Computed interface of a three-helix minibinder on MHF histone-fold complex subunit 1

The starting design was a 94-residue minibinder of three helices, modelled on MHF histone-fold complex subunit 1 from Saccharomycetaceae. Both the structures and the outcomes below were computed; no affinity was measured.

Target sequence: MSTPSTQLEAQLKAKLWCVVEAQLRSDLPRNTVCTPSFVNALVELCYVQLVEMGRDLEAFAHHASRNVITEDDLALLLRKTPDLLALLEQ
Starting binder sequence: MIKLSKKIFKLAVIVVAMLLEPMKEIYEQLVKNNGLDKEKAKEITEAAFNAISAAVFAFFSELTDDDEDKKEAKKQFKKMQKKTKKKLKKLFKK

Backbone model:
């Protein structure tokens, strides 16, 4: 049986799945059907990126002896994507 | 409060922008591997982009209890999402 962290992962993915499916159903015509595999692939993309970003930002803040994520942590995260950093600075 | 709203939508925009390359790969796979015509693949990929954007924003919106904060964050997110969607549409031209 799943560990508590695995249950939290499943719960988050289920919430993401509901939003993704509802939006796809809203945007696409009735004769265009997305398979559960496609919906799940989108959910996985969102989940992995969210977790990775959160872990990185937390680690950056902890290395600076902080418990709070700051703009400096965001800039460090985006160090290799200057176009995105410039967009957020607007 | 205003700073918290800005951080929430900025985080959501960052996540959505980082997913642009996977969206390009999805579009290419729909055309190349699934044999969809380019207009159908574009329609599906744009719908997928809207869907991940909605899911990412929904996730970050749960980080605050303040309804005024959520309203301001949603407004700012939609503004930035339009800019990110323009970048996605440029990928279709190649």
């Amino acid at each position: 049986m799943s560990t508590p962290s695995t249950q939290l992962e499943a719960q988050l993915k289920a919430k993401l799945w509901c939003v993704v499916e509802a939006q796809l159903r809203s945007d696409l015509p009735r004769n265009t059907v997305c398979t559960p595999s496609f919906v799940n692939a989108l959910v996985e993309l969102c989940y992995v990126q969210l977790v990775e970003m959160g872990r990185d930002l937390e680690a950056f803040a902890h290395h600076a002896s902080r418990n709070v994520i700051t703009e400096d942590d965001l800039a460090l995260l985006l160090r290799k994507t200057p176009d995105l950093l410039a967009l957020l600075e607007q | 409060m205003i700073k918290l709203s800005k951080k929430i939508f900025k985080l959501a925009v960052i996540v959505v922008a980082m997913l642009l390359e996977p969206m390009k790969e999805i579009y290419e796979q729909l055309v190349k591997n699934n044999g969809l015509d380019k207009e159908k693949a574009k329609e599906i990929t744009e719908a997928a982009f809207n869907a991940i954007s909605a899911a990412v924003f929904a996730f970050f919106s749960e980080l605050t209890d303040d309804d005024e904060d959520k309203k301001e964050a949603k407004k700012q997110f939609k503004k930035m999402q339009k800019k990110t969607k323009k970048k996605l549409k440029k990928l279709f031209k190649k």

In the starting model, binder helices 1 and 2 supplied most of the interface. I14 and V15 of helix 1 lay on target M53, with I14 also reaching L78 and L88, while L19 met L45, C46 and Q49. On helix 2, A48 sat against F38 and L42, A51 against V20, Q23 and L24, and I52 against L42 and C46. Polar contacts lay around this greasy core: binder K10 with target E71, N50 with D27, and K40 with T32. Helix 3 added M80 and K83, both on L87.

1. The first mutant carried one swap, A to Y at position 48 on helix 2, where the alanine had packed against target F38 and L42. Upon this swap, the complex with the target was predicted to form far less readily, and the starting design remained the running best. Y48 had no reliably placed contacts. A likely reason is size: a tyrosine is much bulkier than the alanine it replaced.

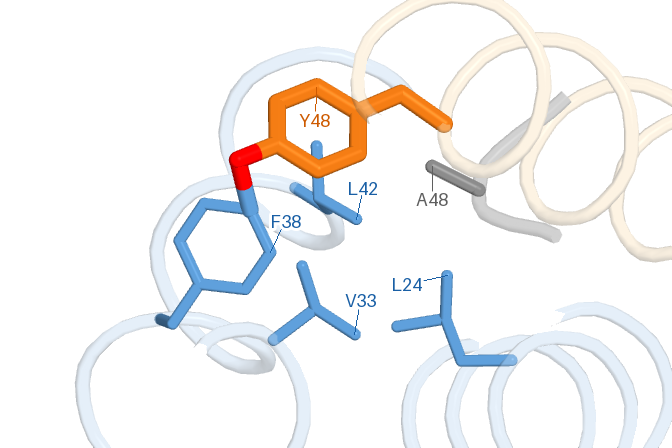
Close-up of A48Y, with the old side chain gray, the new one orange and target residues L24, V33, F38 and L42 blue. Only one of the repeated predictions is pictured each time, with dashes for its possible hydrogen bonds; some don't hold up in repeat predictions, and the text doesn't count them.

2. This mutant combined V15P, A47K, E62F and T84Y. V15 had touched target Q49, L50 and M53, and A47 had touched L28; E62 and T84 had made only marginal contact, with K15 and L87. Against the target, the combined variant was predicted to perform far worse than the running best, which stayed unchanged. K47 hydrogen-bonded to the backbone of D27, F62 packed on K15 and Y84 on L84 and L87, but P15 no longer met Q49, and the K10 salt bridge with E71 was gone. Proline disfavors the middle of a helix, which may have contributed, though the four swaps cannot be separated.

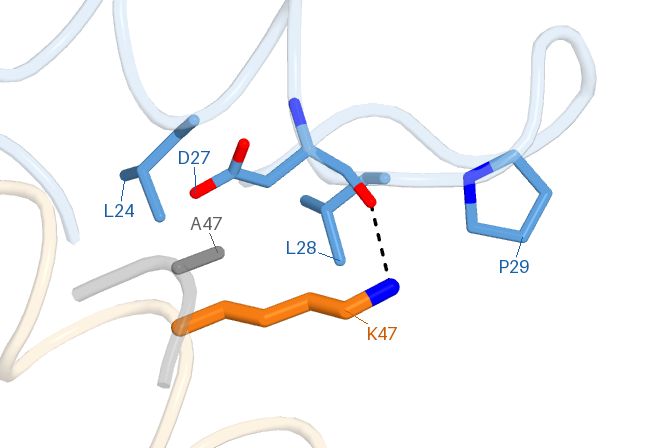
Close-up of A47K, with target residues L24, D27, L28 and P29.

3. The next mutant took M to H at position 80 on helix 3, where the methionine had packed on target L87. Predicted outcome: a plain gain of affinity, so H80 was carried forward in the new running best. The histidine still lay on L87. Elsewhere, V13 also reached L87, V56 reached C46, and binder K87 formed a salt bridge with target D83, while I14 lost L88. The added charge pairing may have helped, but the contact at position 80 itself hardly explains the gain.

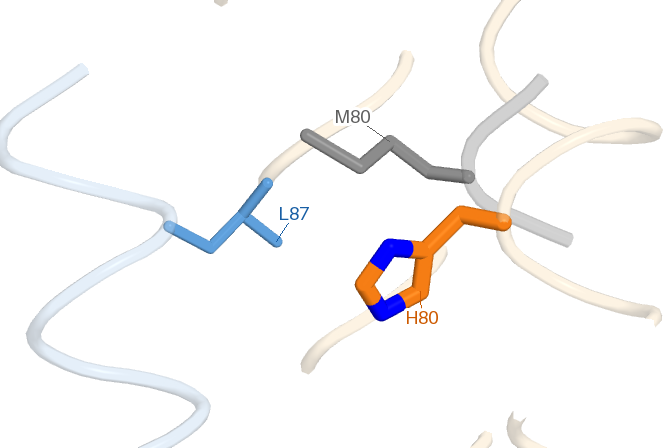
Close-up of M80H, with target residue L87.

4. Here M became D at position 1, in the loop leading into helix 1; the methionine had held no lasting contact with the target. The change was predicted to hurt binding badly, and the running best stood. D1 made no lasting contact either, so the contacts do not explain the size of the loss.

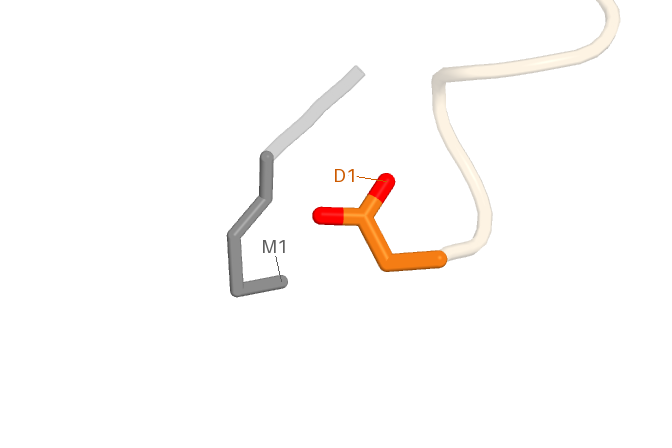
Close-up of M1D, the old binder laid onto the new pose, with no target residue close enough to be drawn.

5. Four swaps came together: F9W, I44V, A47K and N50R. F9 had packed on target L87, I44 on T32 and F38, and A47 on L28, while N50 had touched Q23 and hydrogen-bonded to D27. So, the four-swap variant versus the running best: the variant was predicted to bind far weaker, and it was set aside. W9 kept L87, V44 met V33 and F38, K47 bonded to the backbone of D27, and R50 formed a salt bridge with D27. V15 and M18 both lost Q49. New polar contacts evidently did not compensate in the prediction, but no single swap can be blamed.

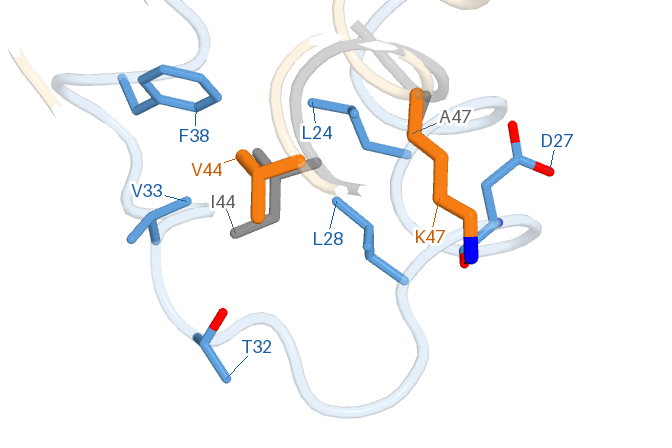
Close-up of I44V and A47K, with target residues L24, D27, L28, T32, V33 and F38.

6. This mutant changed K to E at position 3 in the N-terminal loop, where the lysine had no lasting target contact. Upon the swap, the complex was predicted to form about as readily as before, and the running best was kept. E3 found no lasting contact either, which fits a reversal of charge that cost nothing and gained nothing.

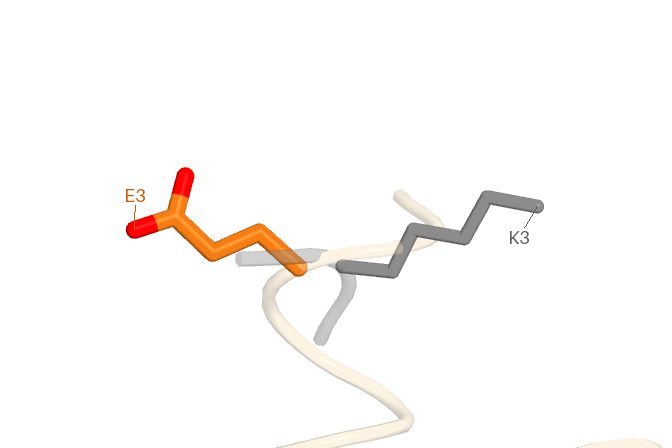
Close-up of K3E, with no target residue close enough to be drawn.

7. K3E returned, now joined by K6V, M18N and A58N. In the running best, K3 had no lasting contact, K6 only grazed target Q90, M18 packed on Q49 and L77, and A58 grazed V19. Against the target, this variant was predicted to perform far better than the running best, and all four swaps were carried forward. The N-terminal loop now lay along the target: E3 paired backbone to backbone with N67 and I69 and packed on V68, I2 touched E58, N67 and I69, and V6 packed on I69, T70, E71 and L74. N58 packed on V19, whereas N18 kept only a faint touch on Q49. Replacing a charged lysine with a greasy valine beside I69 and L74 plausibly helped, but the set was not dissected; K3E alone had made no difference.

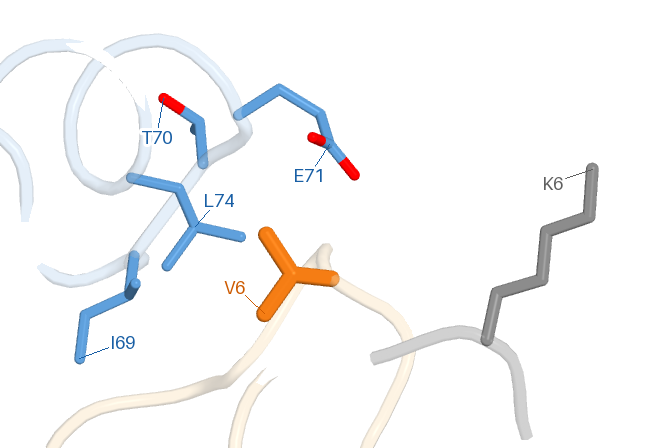
Close-up of K6V, the old binder laid onto the new pose, with target residues I69, T70, E71 and L74.

8. P became M at position 22 on helix 1, where the proline had packed on target L45. Predicted outcome: no real change in affinity, and the running best was retained. M22 kept L45 and added Q49, while N50 lost Q23 and K83 lost L87. One nonpolar side chain replaced another, which may be why little changed.

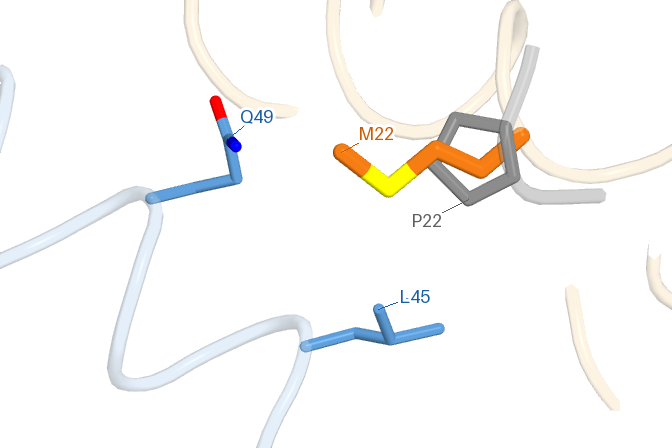
Close-up of P22M, with target residues L45 and Q49.

9. K became P at position 7, in the loop just before helix 1; the lysine had no lasting target contact. The change was predicted to be roughly neutral for binding, and the running best was kept. P7 only grazed E71, while S5 lost T70 and N50 lost Q23. With no contact of its own to lose, K7 was probably dispensable.

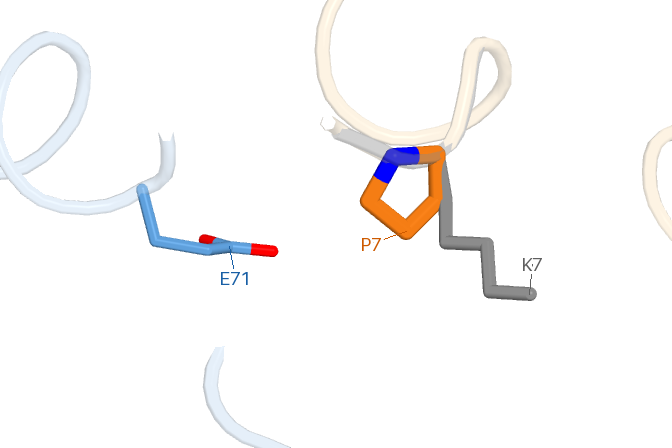
Close-up of K7P, with target residue E71.

10. Four swaps were combined: E3R, I44M, A48N and K83I. E3 had paired with the backbone of target N67 and I69 and packed on V68; I44 had met T32 and F38, A48 F38 and L42, and K83 L87. So, this variant versus the running best: it was predicted to bind far weaker, and was not carried forward. R3 lost every lasting contact, and I2 left E58, N67 and I69 for E71. M44 and N48 made only slight contacts, though I83 still packed on L87. Losing the loop pairing may have mattered, but the swaps were not tested apart.

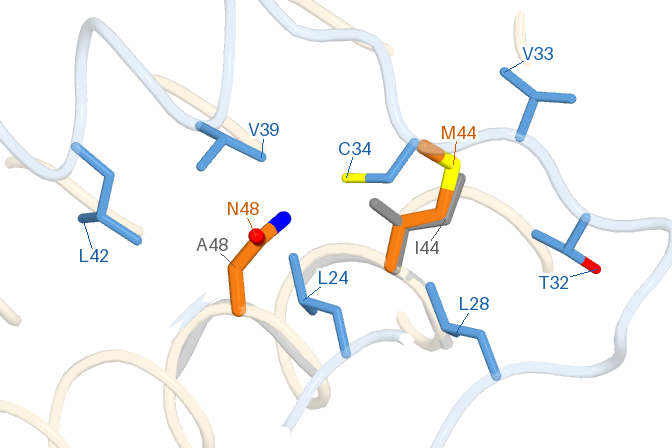
Close-up of A48N and I44M, with target residues L24, L28, T32, V33, C34, V39 and L42.

11. I became F at position 52 on helix 2, where the isoleucine had packed on target L42 and C46. Upon this swap, the complex was predicted to form less readily, and the running best stood. F52 held both residues and added L45, but A48 lost F38, A55 lost L16 and V56 lost C46. The larger ring probably disturbed its neighbors' packing.

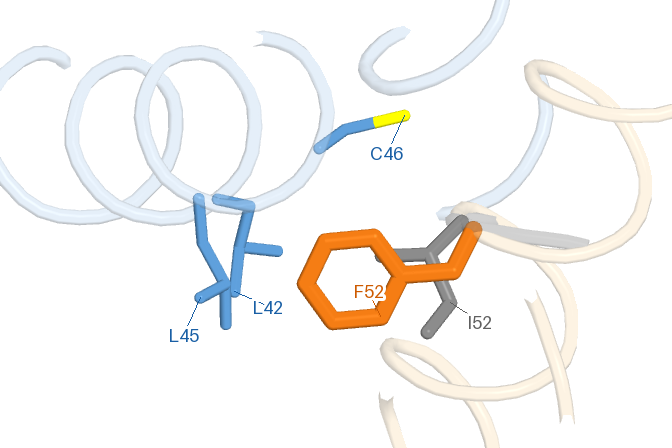
Close-up of I52F, with target residues L42, L45 and C46.

12. V became K at position 13 on helix 1, where the valine had packed on target L88. Against the target, the mutant was predicted to perform worse than the running best, which was kept. K13 still lay on L88, while V56 lost C46 and H80 lost L87. A charged side chain is probably a poor match for this leucine-rich patch.

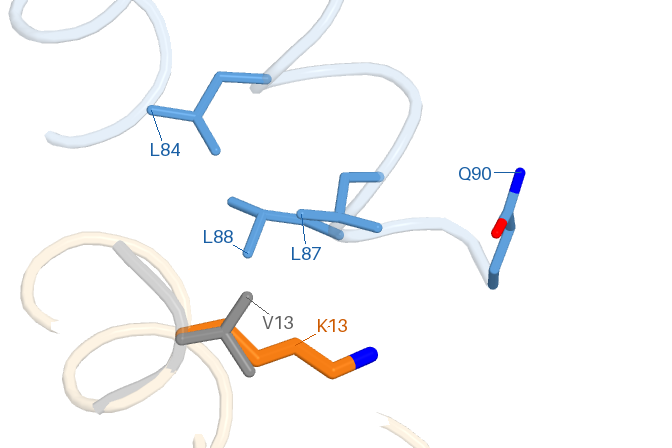
Close-up of V13K, with target residues L84, L87, L88 and Q90.

13. A became F at position 51 on helix 2, where the alanine had touched target V20, Q23 and L24. Predicted outcome: a large loss of affinity, leaving the running best in place. F51 kept all three contacts and added L42, yet I26 lost F38 and K40 lost its hydrogen bond to T32. The bulk of phenylalanine likely cost more than its extra contact returned.

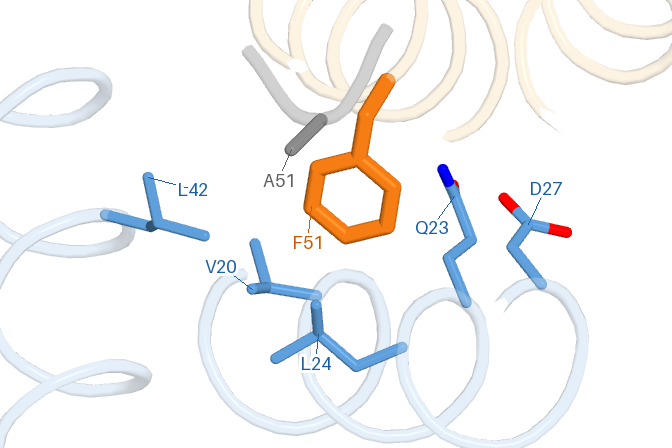
Close-up of A51F, the old binder laid onto the new pose, with target residues V20, Q23, L24, D27 and L42.

14. This mutant joined K10M, E43Y, I52L and F60H. K10 had bridged to target E71 and packed on L74 and L88, E43 had packed on L28, I52 on L42 and C46, and F60 on L50 and M53. The combined change was predicted to hurt binding severely, and the running best remained. None of the new side chains could be placed with confidence. Methionine cannot replace lysine's charge opposite E71, which may be part of the loss, though the share of each swap is unknown.

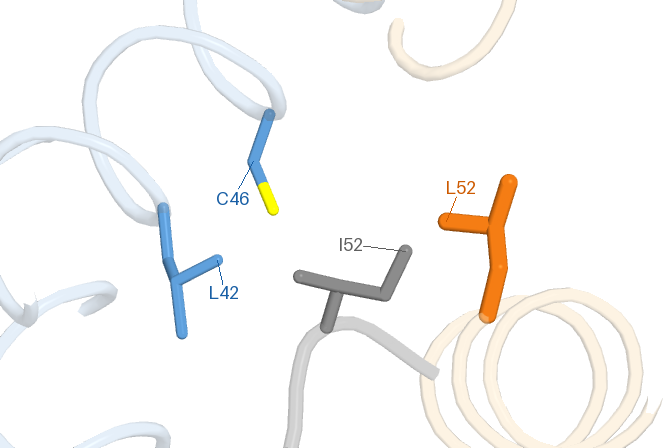
Close-up of I52L, the variant laid onto the earlier design's pose, with target residues L42 and C46.

15. S5M, L19F, K40M and I52F were made together. S5 had paired backbone to backbone with target I69 and packed on T70, L19 had met L45, C46 and Q49, K40 had hydrogen-bonded to T32, and I52 had packed on L42 and C46. So, this variant versus the running best: it was predicted to bind far weaker, and was dropped. Its new side chains had no trustworthy placement. I52F had already been unfavorable alone, so it may have contributed, but the rest cannot be apportioned.

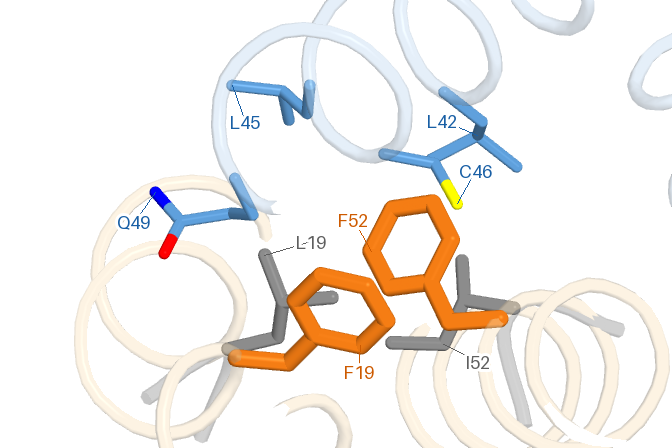
Close-up of L19F and I52F, with target residues L42, L45, C46 and Q49.

16. L became A at position 4 in the N-terminal loop, where the leucine had packed on target I69. Upon the swap, the complex was predicted to form less readily, and the running best was unchanged. A4 only brushed V68 and I69, while E3 lost V68, S5 lost T70 and V6 lost I69. The shorter side chain probably gave up nonpolar contact.

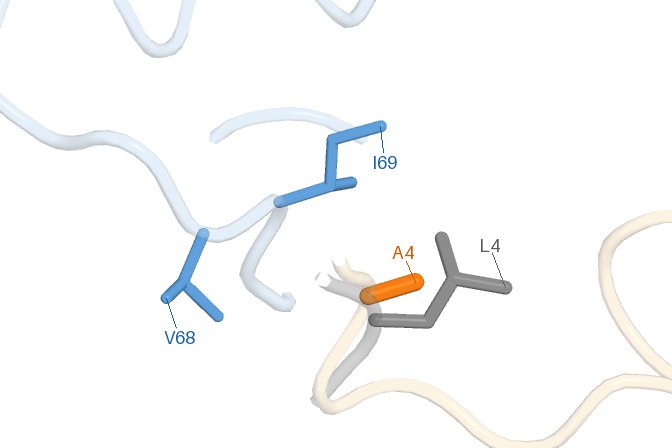
Close-up of L4A, with target residues V68 and I69.

The overall best was therefore the mutant from paragraph 7, which differed from the start by K3E, K6V, M18N, A58N and M80H and was predicted to bind far better than it.

Final binder sequence: MIELSVKIFKLAVIVVANLLEPMKEIYEQLVKNNGLDKEKAKEITEAAFNAISAAVFNFFSELTDDDEDKKEAKKQFKKHQKKTKKKLKKLFKK

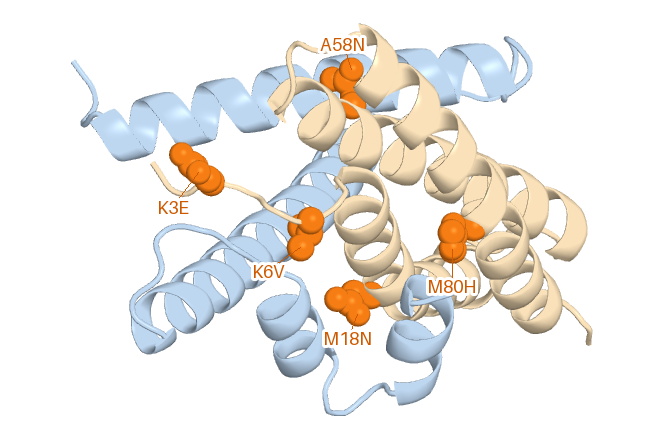
The whole final complex, target pale blue and binder pale orange, with the side chains that differ from the start as orange spheres.

What the predictions favor for this target is a nonpolar core framed by a few polar contacts. On helix 2, positions 48 and 51 favored small alanine: tyrosine at 48 and phenylalanine at 51 each cost heavily alone. Position 52 favored isoleucine over phenylalanine; leucine there was seen only within a losing group. On helix 1, valine suited position 13 better than lysine, facing target L88.

The N-terminal loop appeared to do best lying along target N67 to T70, with leucine at position 4 and, less certainly, valine at position 6. Aspartate at position 1 is best avoided, though the reason is unclear. Histidine at position 80 was favored over methionine. Positions 7 and 22 tolerated the swaps tried, as did position 3 before the loop engaged the target.

K10 opposite E71, N50 opposite D27 and K40 opposite T32 are sensible polar contacts to keep, although swaps there were tested only in groups. The broader caution is that extra contacts did not guarantee a better prediction: bulky side chains on helix 2 gained some and still lost ground.